# Minibinder design against an HNH endonuclease

The site on this HNH endonuclease from Enterobacteriaceae posed a problem of mixed chemistry. Its helices and loops set leucine and phenylalanine side chains among polar and charged ones, so a binder had to cover apolar surface without stranding groups that need water or a hydrogen-bond partner. All structures and effects described here were computed, and real binding may differ.

Target sequence: MTIAKSLSQKIAGMKTAWYNKAPALNKPLLVLYVLSQYKKGHERLFLFQDEIQYQLRDLLKRYGPKRSSYEVLMPFWRLKHDGFWALEGTDSALLRSPEEPRLQTVLDNNLRGGFDVTSFSLLQNQKFLIDSLAKQVIEQYLPIEFHSALFKELGFETPEPFEVNESPNDRIALVQPDIEIITQDLSIDETTRTALIQARIGQGNFRAECLRLYPACPVTGITFQPLLRASHIKPWSACQTAKERLDPHNGLMLAAHIDTLFDSGWISFANEGDVLISNHLDFGTCDKLNLPERIIALPKPSYNYMEWHRQNVFKG

Starting sequence of the 63-residue, three-helix minibinder: SKEEKRIKARKEFKKVLKEFIEKYGDDLAILFIRMFSDALAAGRYDRAIEILDESKKNLKKLQ

Structure prediction before any mutation:
């Protein structure tokens, strides 16, 4: 028996081409346009001719790389392979063909496309999902500088920056009781509970606070944020309270390979900054890592977390 | 008051979340939690209640 993917998973897994380390925006912008129109009450299927043909082109001109022409038919057609998209036209043999259709054939057959019936019904019954899936697509595919413009232009609910009305500490206090409700609900299995708690905490806030404390990896000096991980000192699963889980002093910003060493207990740190290296880490590997003898001293609020790490995670 | 709205929303959230997971599964429930949580964190308590009310209404619909 095969477990069916959710609409969120199907959209996250869309097959896209890649240009210069970035995915092509053709399918993402098409999905965003369609979601925006569903929010406005559009019917399930969209005519390619004169609606998708021009609307997607215009979005690609505004948000995609500059080109002399824009491919709009192929994303509309190829989405049929991503598990949430349906095509309709007057010739069913066209729809089953493995060959990519010529534009004139598409126009002659009044090709229409949109979400399949099940996905559309879900979006009509739970309309907040339109905004949630749009946010998911924008965050996954679009550069950060376009996010505000996309939310505004397409009429999606704008995510509020947390600093507008609330400080991070005030926000944590507001959400802590909800985390406790999820944590205490024994009817939810442990894997689901963990995912729901992480979603509720908003893991991006922990990372942002850790970056404020550690603008660079304290071991390597690396500042290039895509290489940095916000690593819990006392592991998330071992924390007893939401306060511990959310506390940025229970975190370090570490380069990915340092995070692996720390999280697995091959290294730890003294409060004064000495790098503690496990006796079980082989010498050849240790030598090639070129670890410093010391980093900056830990802030005092981190002392108890690091003591726990030394006692419970560090391999000695 | 804002505190009374928050207490009411939190009580309803637990019930609605349980039913939402049963009907739609875990992955979509994560999106539900995120929308509700973001509204609360932004101080938009009426929006958070609206999300709960829409979900509750639609969870009661016959299949």
């Amino acid at each position: 028996m095969t477990i069916a993917k959710s609409l969120s998973q199907k959209i996250a897994g869309m097959k896209t081409a890649w240009y210069n380390k970035a995915p092509a925006l053709n399918k993402p912008l098409l999905v965003l346009y369609v979601l925006s129109q569903y929010k406005k009450g559009h019917e399930r299927l969209f005519l390619f001719q004169d609606e998708i043909q021009y609307q997607l082109r215009d979005l690609l001109k505004r948000y995609g790389p500059k080109r002399s022409s824009y491919e709009v038919l192929m994303p509309f057609w190829r989405l049929k392979h991503d598990g949430f998209w349906a095509l309709e036209g007057t010739d069913s043999a066209l729809l089953r063909s493995p060959e990519e259709p010529r534009l004139q054939t598409v126009l002659d057959n009044n090709l229409r496309g949109g979400f399949d019936v099940t996905s559309f019904s879900l979006l009509q019954n739970q309309k907040f999902l339109i905004d949630s899936l749009a946010k998911q697509v924008i965050e996954q595919y679009l550069p950060i500088e376009f996010h505000s413009a996309l939310f505004k232009e397409l009429g999606f609910e704008t995510p509020e920056p947390f600093e507008v009305n609330e400080s991070p500490n005030d926000r944590i206090a507001l959400v802590q009781p909800d985390i406790e409700i999820i944590t205490q609900d024994l009817s939810i299995d442990e894997t689901t509970r963990t995912a729901l708690i992480q979603a509720r905490i908003g893991q991006g806030n922990f990372r942002a606070e850790c970056l404020r404390l550690y603008p660079a990896c304290p071991v390597t000096g690396i500042t290039f944020q895509p290489l940095l991980r916000a690593s819990h000192i006392k592991p998330w699963s071992a924390c007893q309270t939401a306060k511990e889980r959310l506390d940025p002093h229970n975190g370090l910003m570490l380069a990915a390979h340092i995070d692996t060493l720390f999280d697995s207990g091959w290294i730890s740190f003294a409060n004064e900054g000495d790098v503690l290296i496990s006796n079980h880490l082989d010498f050849g590997t240790c030598d090639k890592l070129n670890l410093p003898e010391r980093i900056i001293a830990l802030p005092k609020p981190s002392y108890n977390y690091m003591e726990w790490h030394r006692q419970n995670v560090f391999k000695g | 008051s804002k505190e009374e709205k928050r207490i009411k929303a939190r009580k309803e959230f637990k019930k609605v979340l349980k039913e939402f997971i049963e009907k739609y599964g875990d992955d979509l429930a994560i999106l539900f939690i995120r929308m509700f949580s973001d509204a609360l964190a932004a101080g938009r308590y009426d929006r958070a209640i609206e999300i709960l009310d829409e979900s509750k209404k639609n969870l009661k619909k016959l299949q």

Each variant introduced one or more swaps into the working design, the best binder up to that point, and was compared with it.

## 1. p.Asp27Glu

Binder Asp27, in helix 2, hydrogen-bonded to and packed against target Ser6 and Gln9. For the p.Asp27Glu variant, predicted binding deteriorated, and the swap was dropped. The variant had no reliable placement on the target. Glutamate keeps the charge but reaches farther, so the site may have required a carboxylate held close to the backbone.

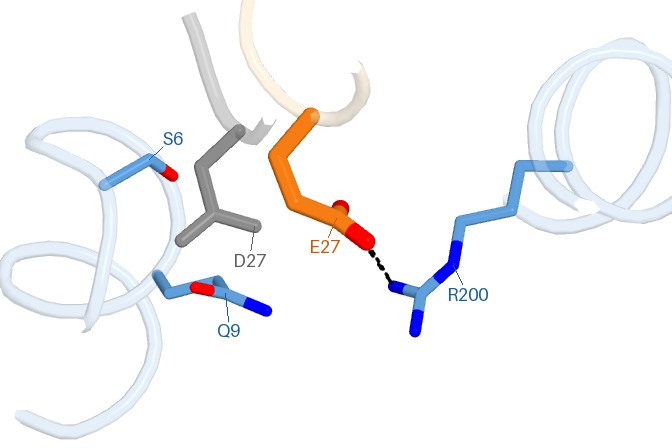
The p.Asp27Glu swap near target Ser6, Gln9 and Arg200, with the old side chain in gray, the new one in orange and target residues in blue. The close-ups each come from a single predicted structure, whose polar contacts are dashed; the discussion ignores those that don't recur across predictions.

## 2. p.Glu54Gln

Binder Glu54, in helix 3, lay against target Lys127 and hydrogen-bonded to its backbone. The expected affinity of p.Glu54Gln declined from that of the working design, which was retained. The resulting arrangement was too uncertain to read. Glutamine has a similar size and can still form hydrogen bonds, which suggested that the negative charge mattered.

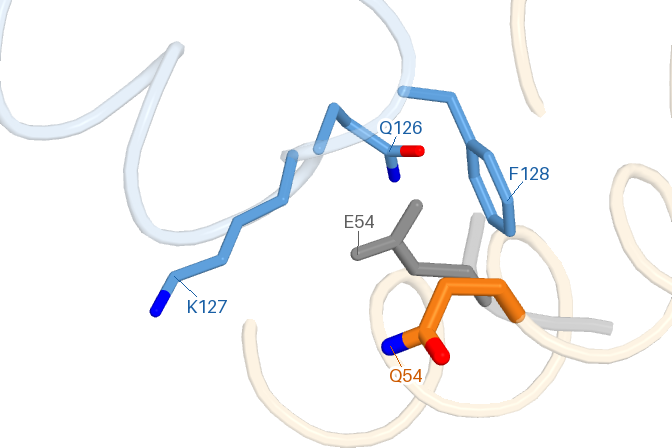
The p.Glu54Gln swap beside target Gln126, Lys127 and Phe128.

## 3. p.Glu54Met

The same binder glutamate, with its contacts to target Lys127, was next replaced by methionine. This swap seemed to diminish modelled affinity, and Glu54 stayed. Again no dependable complex emerged. Methionine offers length and flexibility without charge, so the loss of the carboxylate was a plausible cause shared with the glutamine variant.

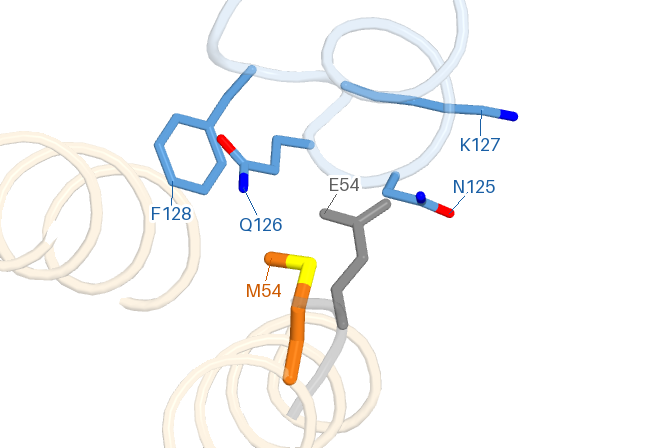
The p.Glu54Met swap beside target Asn125, Gln126, Lys127 and Phe128.

## 4. p.Phe32Leu/p.Leu40Met

In binder helix 2, Phe32 packed against target Phe128, while Leu40 only grazed target Leu174, Asp178 and Arg200. The computed binding verdict on the pair was an improvement, and both swaps entered the working design.

Leu32 still met target Phe128, and Met40 brushed only target Asp178. Binder Asp27 gained a salt bridge to target Arg245 and binder Ser55 a backbone hydrogen bond to target Gln126, while binder Glu54 lost its bond to the target Lys127 backbone. The smaller leucine may have let the helices settle differently, but neither swap was tested alone, so neither could be credited.

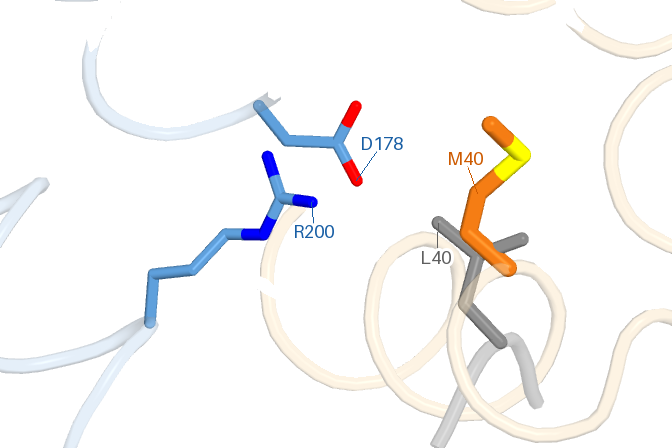
The p.Leu40Met swap near target Asp178 and Arg200.

## 5. p.Ile49Lys

Binder Ile49, in helix 3, had no persistent contact with the target. For the p.Ile49Lys variant, predicted binding deteriorated sharply, and isoleucine was kept. The variant could not be placed reliably, and interface contacts did not explain why. One possibility was that the isoleucine helped hold the binder's helices together, a job poorly suited to a charged lysine.

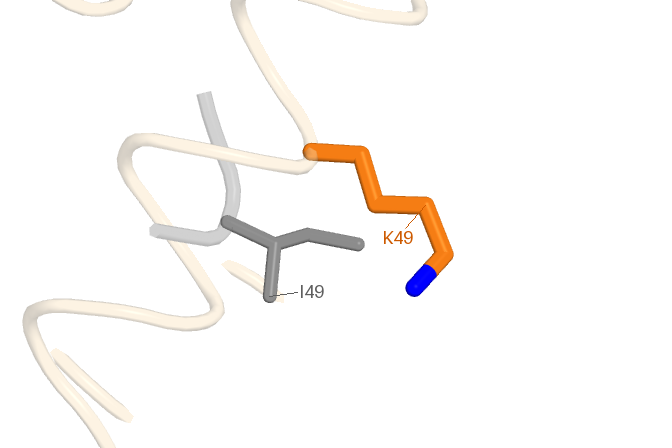
The p.Ile49Lys swap, with no target residue close enough to be drawn.

## 6. p.Arg44Glu

Binder Arg44, in the loop between helices 2 and 3, rested against target Glu160 and formed a salt bridge with it. The expected affinity of p.Arg44Glu fell far below that of the working design, and the swap was discarded. No trustworthy binding mode remained. The charge reversal probably turned attraction into repulsion beside the target's acidic loop.

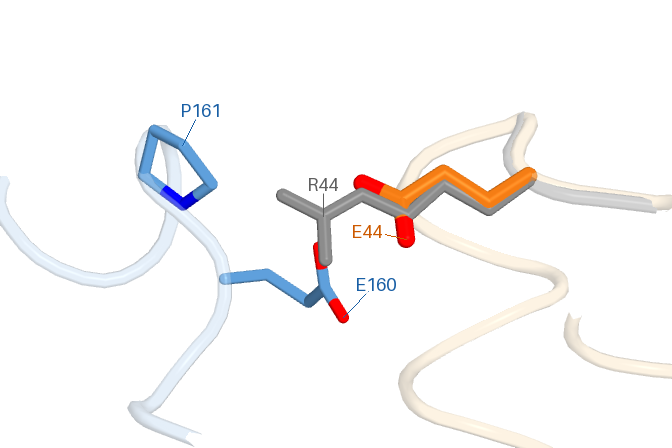
The p.Arg44Glu swap near target Glu160 and Pro161, with the variant laid onto the earlier design's pose.

## 7. p.Leu32Val

Binder Leu32 had taken over the packing against target Phe128. The p.Leu32Val swap seemed to diminish modelled affinity greatly, so leucine remained. The variant's position on the target was unresolved. Phenylalanine and leucine had both reached the target ring, whereas valine may have been too short. Its branching near the backbone also suits a helix less well.

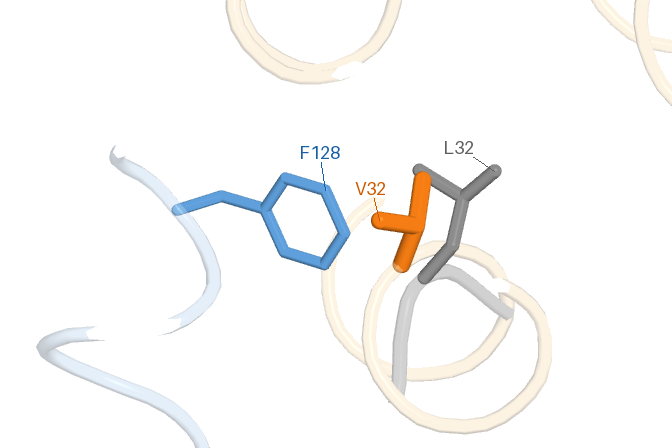
The p.Leu32Val swap beside target Phe128, with the variant superimposed on the earlier design's pose.

## 8. p.Met35Ser

Binder Met35, in helix 2, also packed against target Phe128. The computed binding verdict on p.Met35Ser was a large improvement, and serine was carried forward.

Ser35 kept the contact with target Phe128 and added a hydrogen bond to target Ser132. Binder Glu54 now packed against target Phe128 and bonded to the target backbone at Lys127 and Phe128. Meanwhile, binder Phe20 lost contact with target Gln126 and Phe128, and binder Tyr24 stopped packing against Gln126. A small hydroxyl side chain probably suited this spot because it paired with the target serine while leaving room around the aromatic ring.

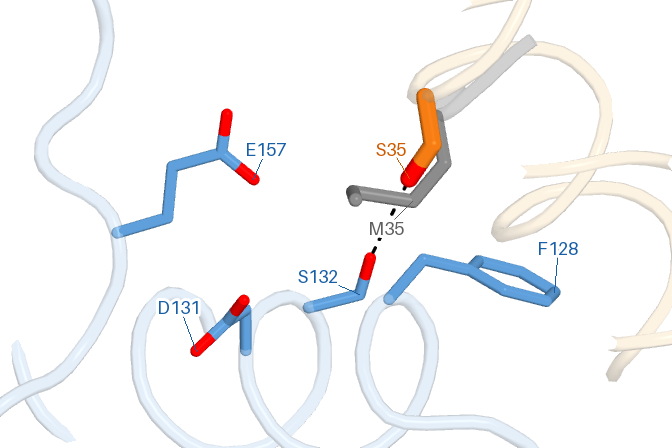
The p.Met35Ser swap among target Phe128, Asp131, Ser132 and Glu157.

## 9. p.Ala39Leu

Binder Ala39, in helix 2, made no lasting contact with the target. For the p.Ala39Leu variant, predicted binding improved, and the swap joined the working design.

Leu39 made no lasting target contact either. However, binder Phe13 now packed against target Ile182, and binder Phe20 returned to target Gln126 and Phe128, while binder Glu54 gave up the contacts it had just gained. The benefit was presumably indirect, perhaps from leucine filling space within the binder and adjusting how helix 1 faced the target.

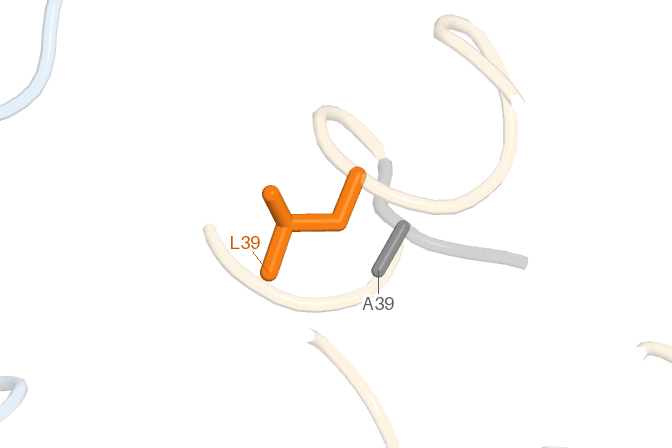
The p.Ala39Leu swap, with no target residue near enough to appear.

## 10. p.Asp27Val

At this stage binder Asp27 hydrogen-bonded to target Ser6 and packed against target Ser6 and Gln9. Expected affinity with p.Asp27Val showed a steep decline from the working design, and aspartate was retained. The variant found no convincing placement. Valine is compact but cannot hydrogen-bond through its side chain. Taken with the glutamate result, this suggested that both polarity and reach mattered.

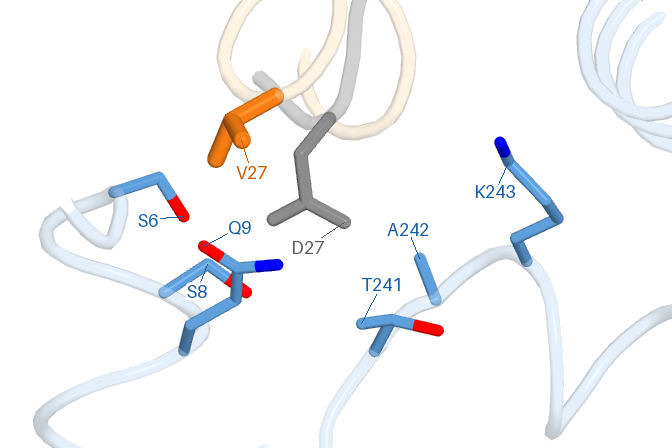
The p.Asp27Val swap near target Ser6, Ser8, Gln9 and Ala242, with the variant laid onto the earlier design's pose.

## 11. p.Phe36Leu/p.Asp38Phe

In binder helix 2, Phe36 had no regular target contact, and Asp38 formed a salt bridge with target Lys135. Together the swaps seemed to diminish modelled affinity severely, and neither was kept.

The binder shifted on the target. Leu36 remained out of steady contact, and Phe38 merely brushed target Ile201. Binder Leu31 lost its packing against target Leu133, and binder Ser55 lost its backbone bond to target Gln126. Removal of the salt bridge was a plausible cause, but altered packing around binder position 36 could also have contributed.

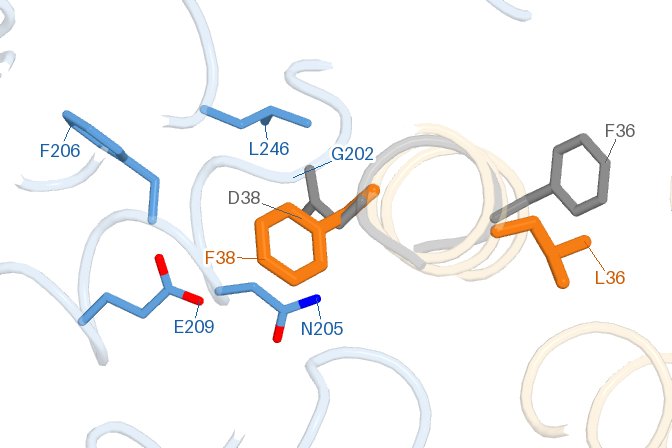
The p.Phe36Leu/p.Asp38Phe swaps with target Gly202, Asn205, Phe206, Glu209 and Leu246, and the old binder laid onto the new pose.

## 12. p.Glu54Met

Methionine was tried again at binder position 54, where the glutamate now made only slight contact with target Lys127. The computed binding verdict was a marked worsening, so Glu54 stayed.

The binder moved, and Met54 had no consistent target contact. Losing so faint a contact did not explain the size of the effect. All the replacements tried here removed a negative charge, which may have acted at longer range or stabilized the binder itself.

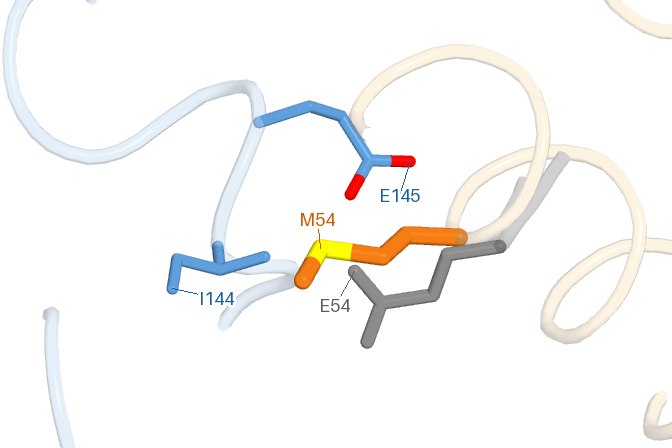
The p.Glu54Met swap with target Ile144 and Glu145, and the old binder superimposed on the new pose.

## 13. p.Leu31Asp

Binder Leu31, in helix 2, nestled against target Leu129, Ser132 and Leu133. For the p.Leu31Asp variant, predicted binding deteriorated greatly, and the swap was rejected.

The binder changed position, and of those partners Asp31 retained only Leu129. Binder Asp27 lost its hold on target Ser6 and Gln9. Binder Lys18 and Ile21 picked up contacts with target Leu186 and Ile188, respectively, while binder Asp26 came close to the like charge of target Asp189. Burying a carboxylate against leucines is costly, which probably drove the rearrangement.

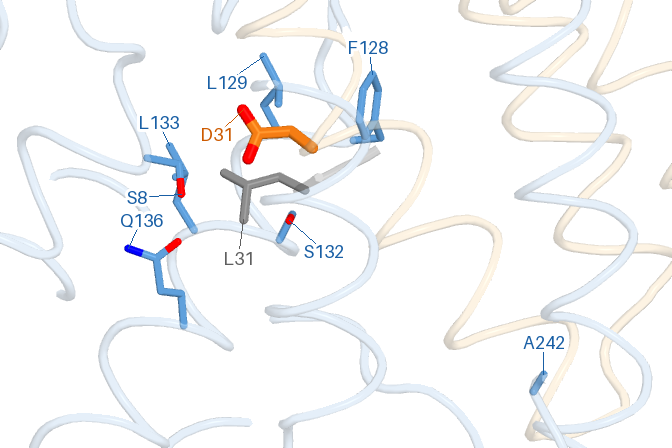
The p.Leu31Asp swap among target Phe128, Leu129, Ser132, Leu133 and Gln136.

## 14. p.Asp27Tyr

Binder Asp27 still lay against target Ser6 and Gln9, hydrogen-bonded to the serine. Expected affinity with p.Asp27Tyr dropped far below that of the working design, which was left unchanged. No credible complex was obtained. Tyrosine can hydrogen-bond, but its hydroxyl sits beyond a bulky, uncharged ring. Like glutamate and valine, it probably could not reproduce aspartate's short polar contact.

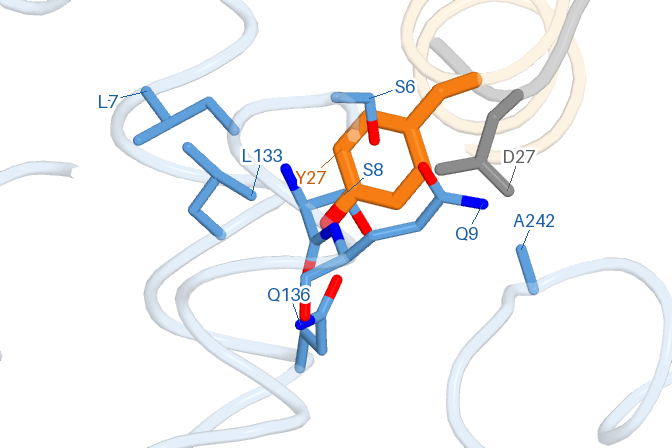
The p.Asp27Tyr swap near target Ser6, Gln9, Leu133 and Gln136, with the variant laid onto the earlier design's pose.

## 15. p.Ser37Trp/p.Asn58Tyr

Binder Ser37, in helix 2, lightly touched target Arg200 and Gln203. Binder Asn58, in helix 3, packed against target Asn125 and hydrogen-bonded to its backbone. The pair of swaps seemed to diminish modelled affinity strongly, and both were discarded. The variant's placement was too doubtful to interpret. Either aromatic ring might have crowded the interface, and the asparagine's amide was also removed, but these effects could not be separated.

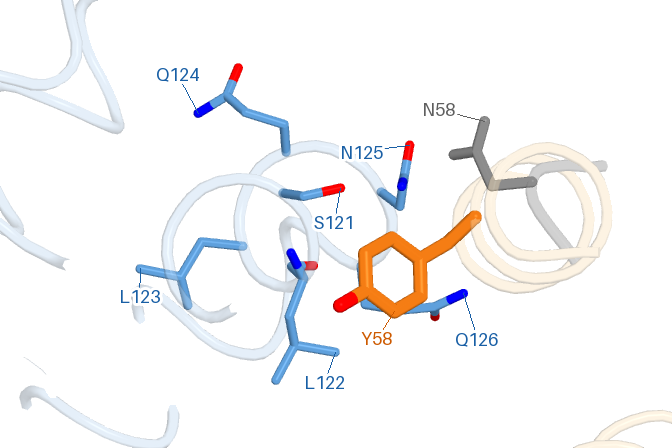
The p.Asn58Tyr swap near target Leu122, Asn125 and Gln126, with the variant superimposed on the earlier design's pose.

## The final design and what the target favored

The best design was variant 9, which carried p.Phe32Leu/p.Met35Ser/p.Ala39Leu/p.Leu40Met relative to the start. Its predicted binding was far better than that of the starting design, and its interface was modelled with confidence.

Final sequence: SKEEKRIKARKEFKKVLKEFIEKYGDDLAILLIRSFSDLMAAGRYDRAIEILDESKKNLKKLQ

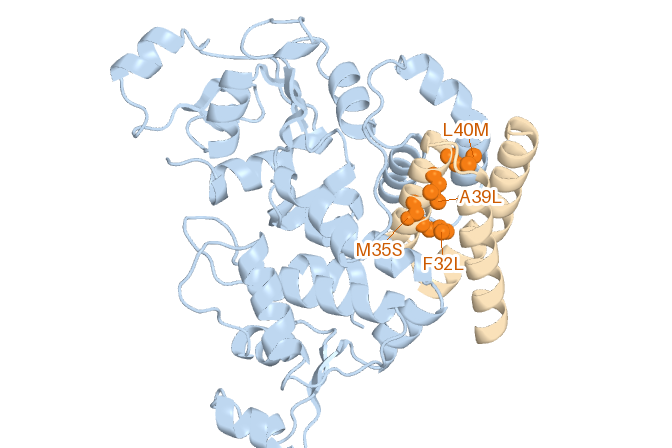
The final complex, with the target in pale blue, the binder in pale orange and the side chains that differ from the start as orange spheres.

The predictions favored an apolar center on binder helix 2, with Leu31 against target Leu129 and Leu133, and Leu32 against target Phe128. Binder Phe20 and Ile51 also covered that ring, and binder Ile30 and Ile33 covered target Leu196 and Ala199, although these were never swapped.

Beside this center, the predictions preferred short polar side chains: binder Asp27 at target Ser6 and binder Ser35 at target Ser132. Complementary charges lined the edge, with binder Asp38 meeting target Lys135, and binder Arg44 and Arg47 meeting target Glu157 in the final complex. Binder Leu39, Ile49 and Glu54 were favored despite little or no direct contact.

The changes to avoid, by these predictions, were an acid at binder position 31 or 44, lysine at 49, valine at 32, a neutral glutamine or methionine at 54, and a longer, apolar or aromatic replacement for Asp27. Aromatic residues at binder positions 37, 38 and 58 were also disfavored, though only as parts of paired swaps.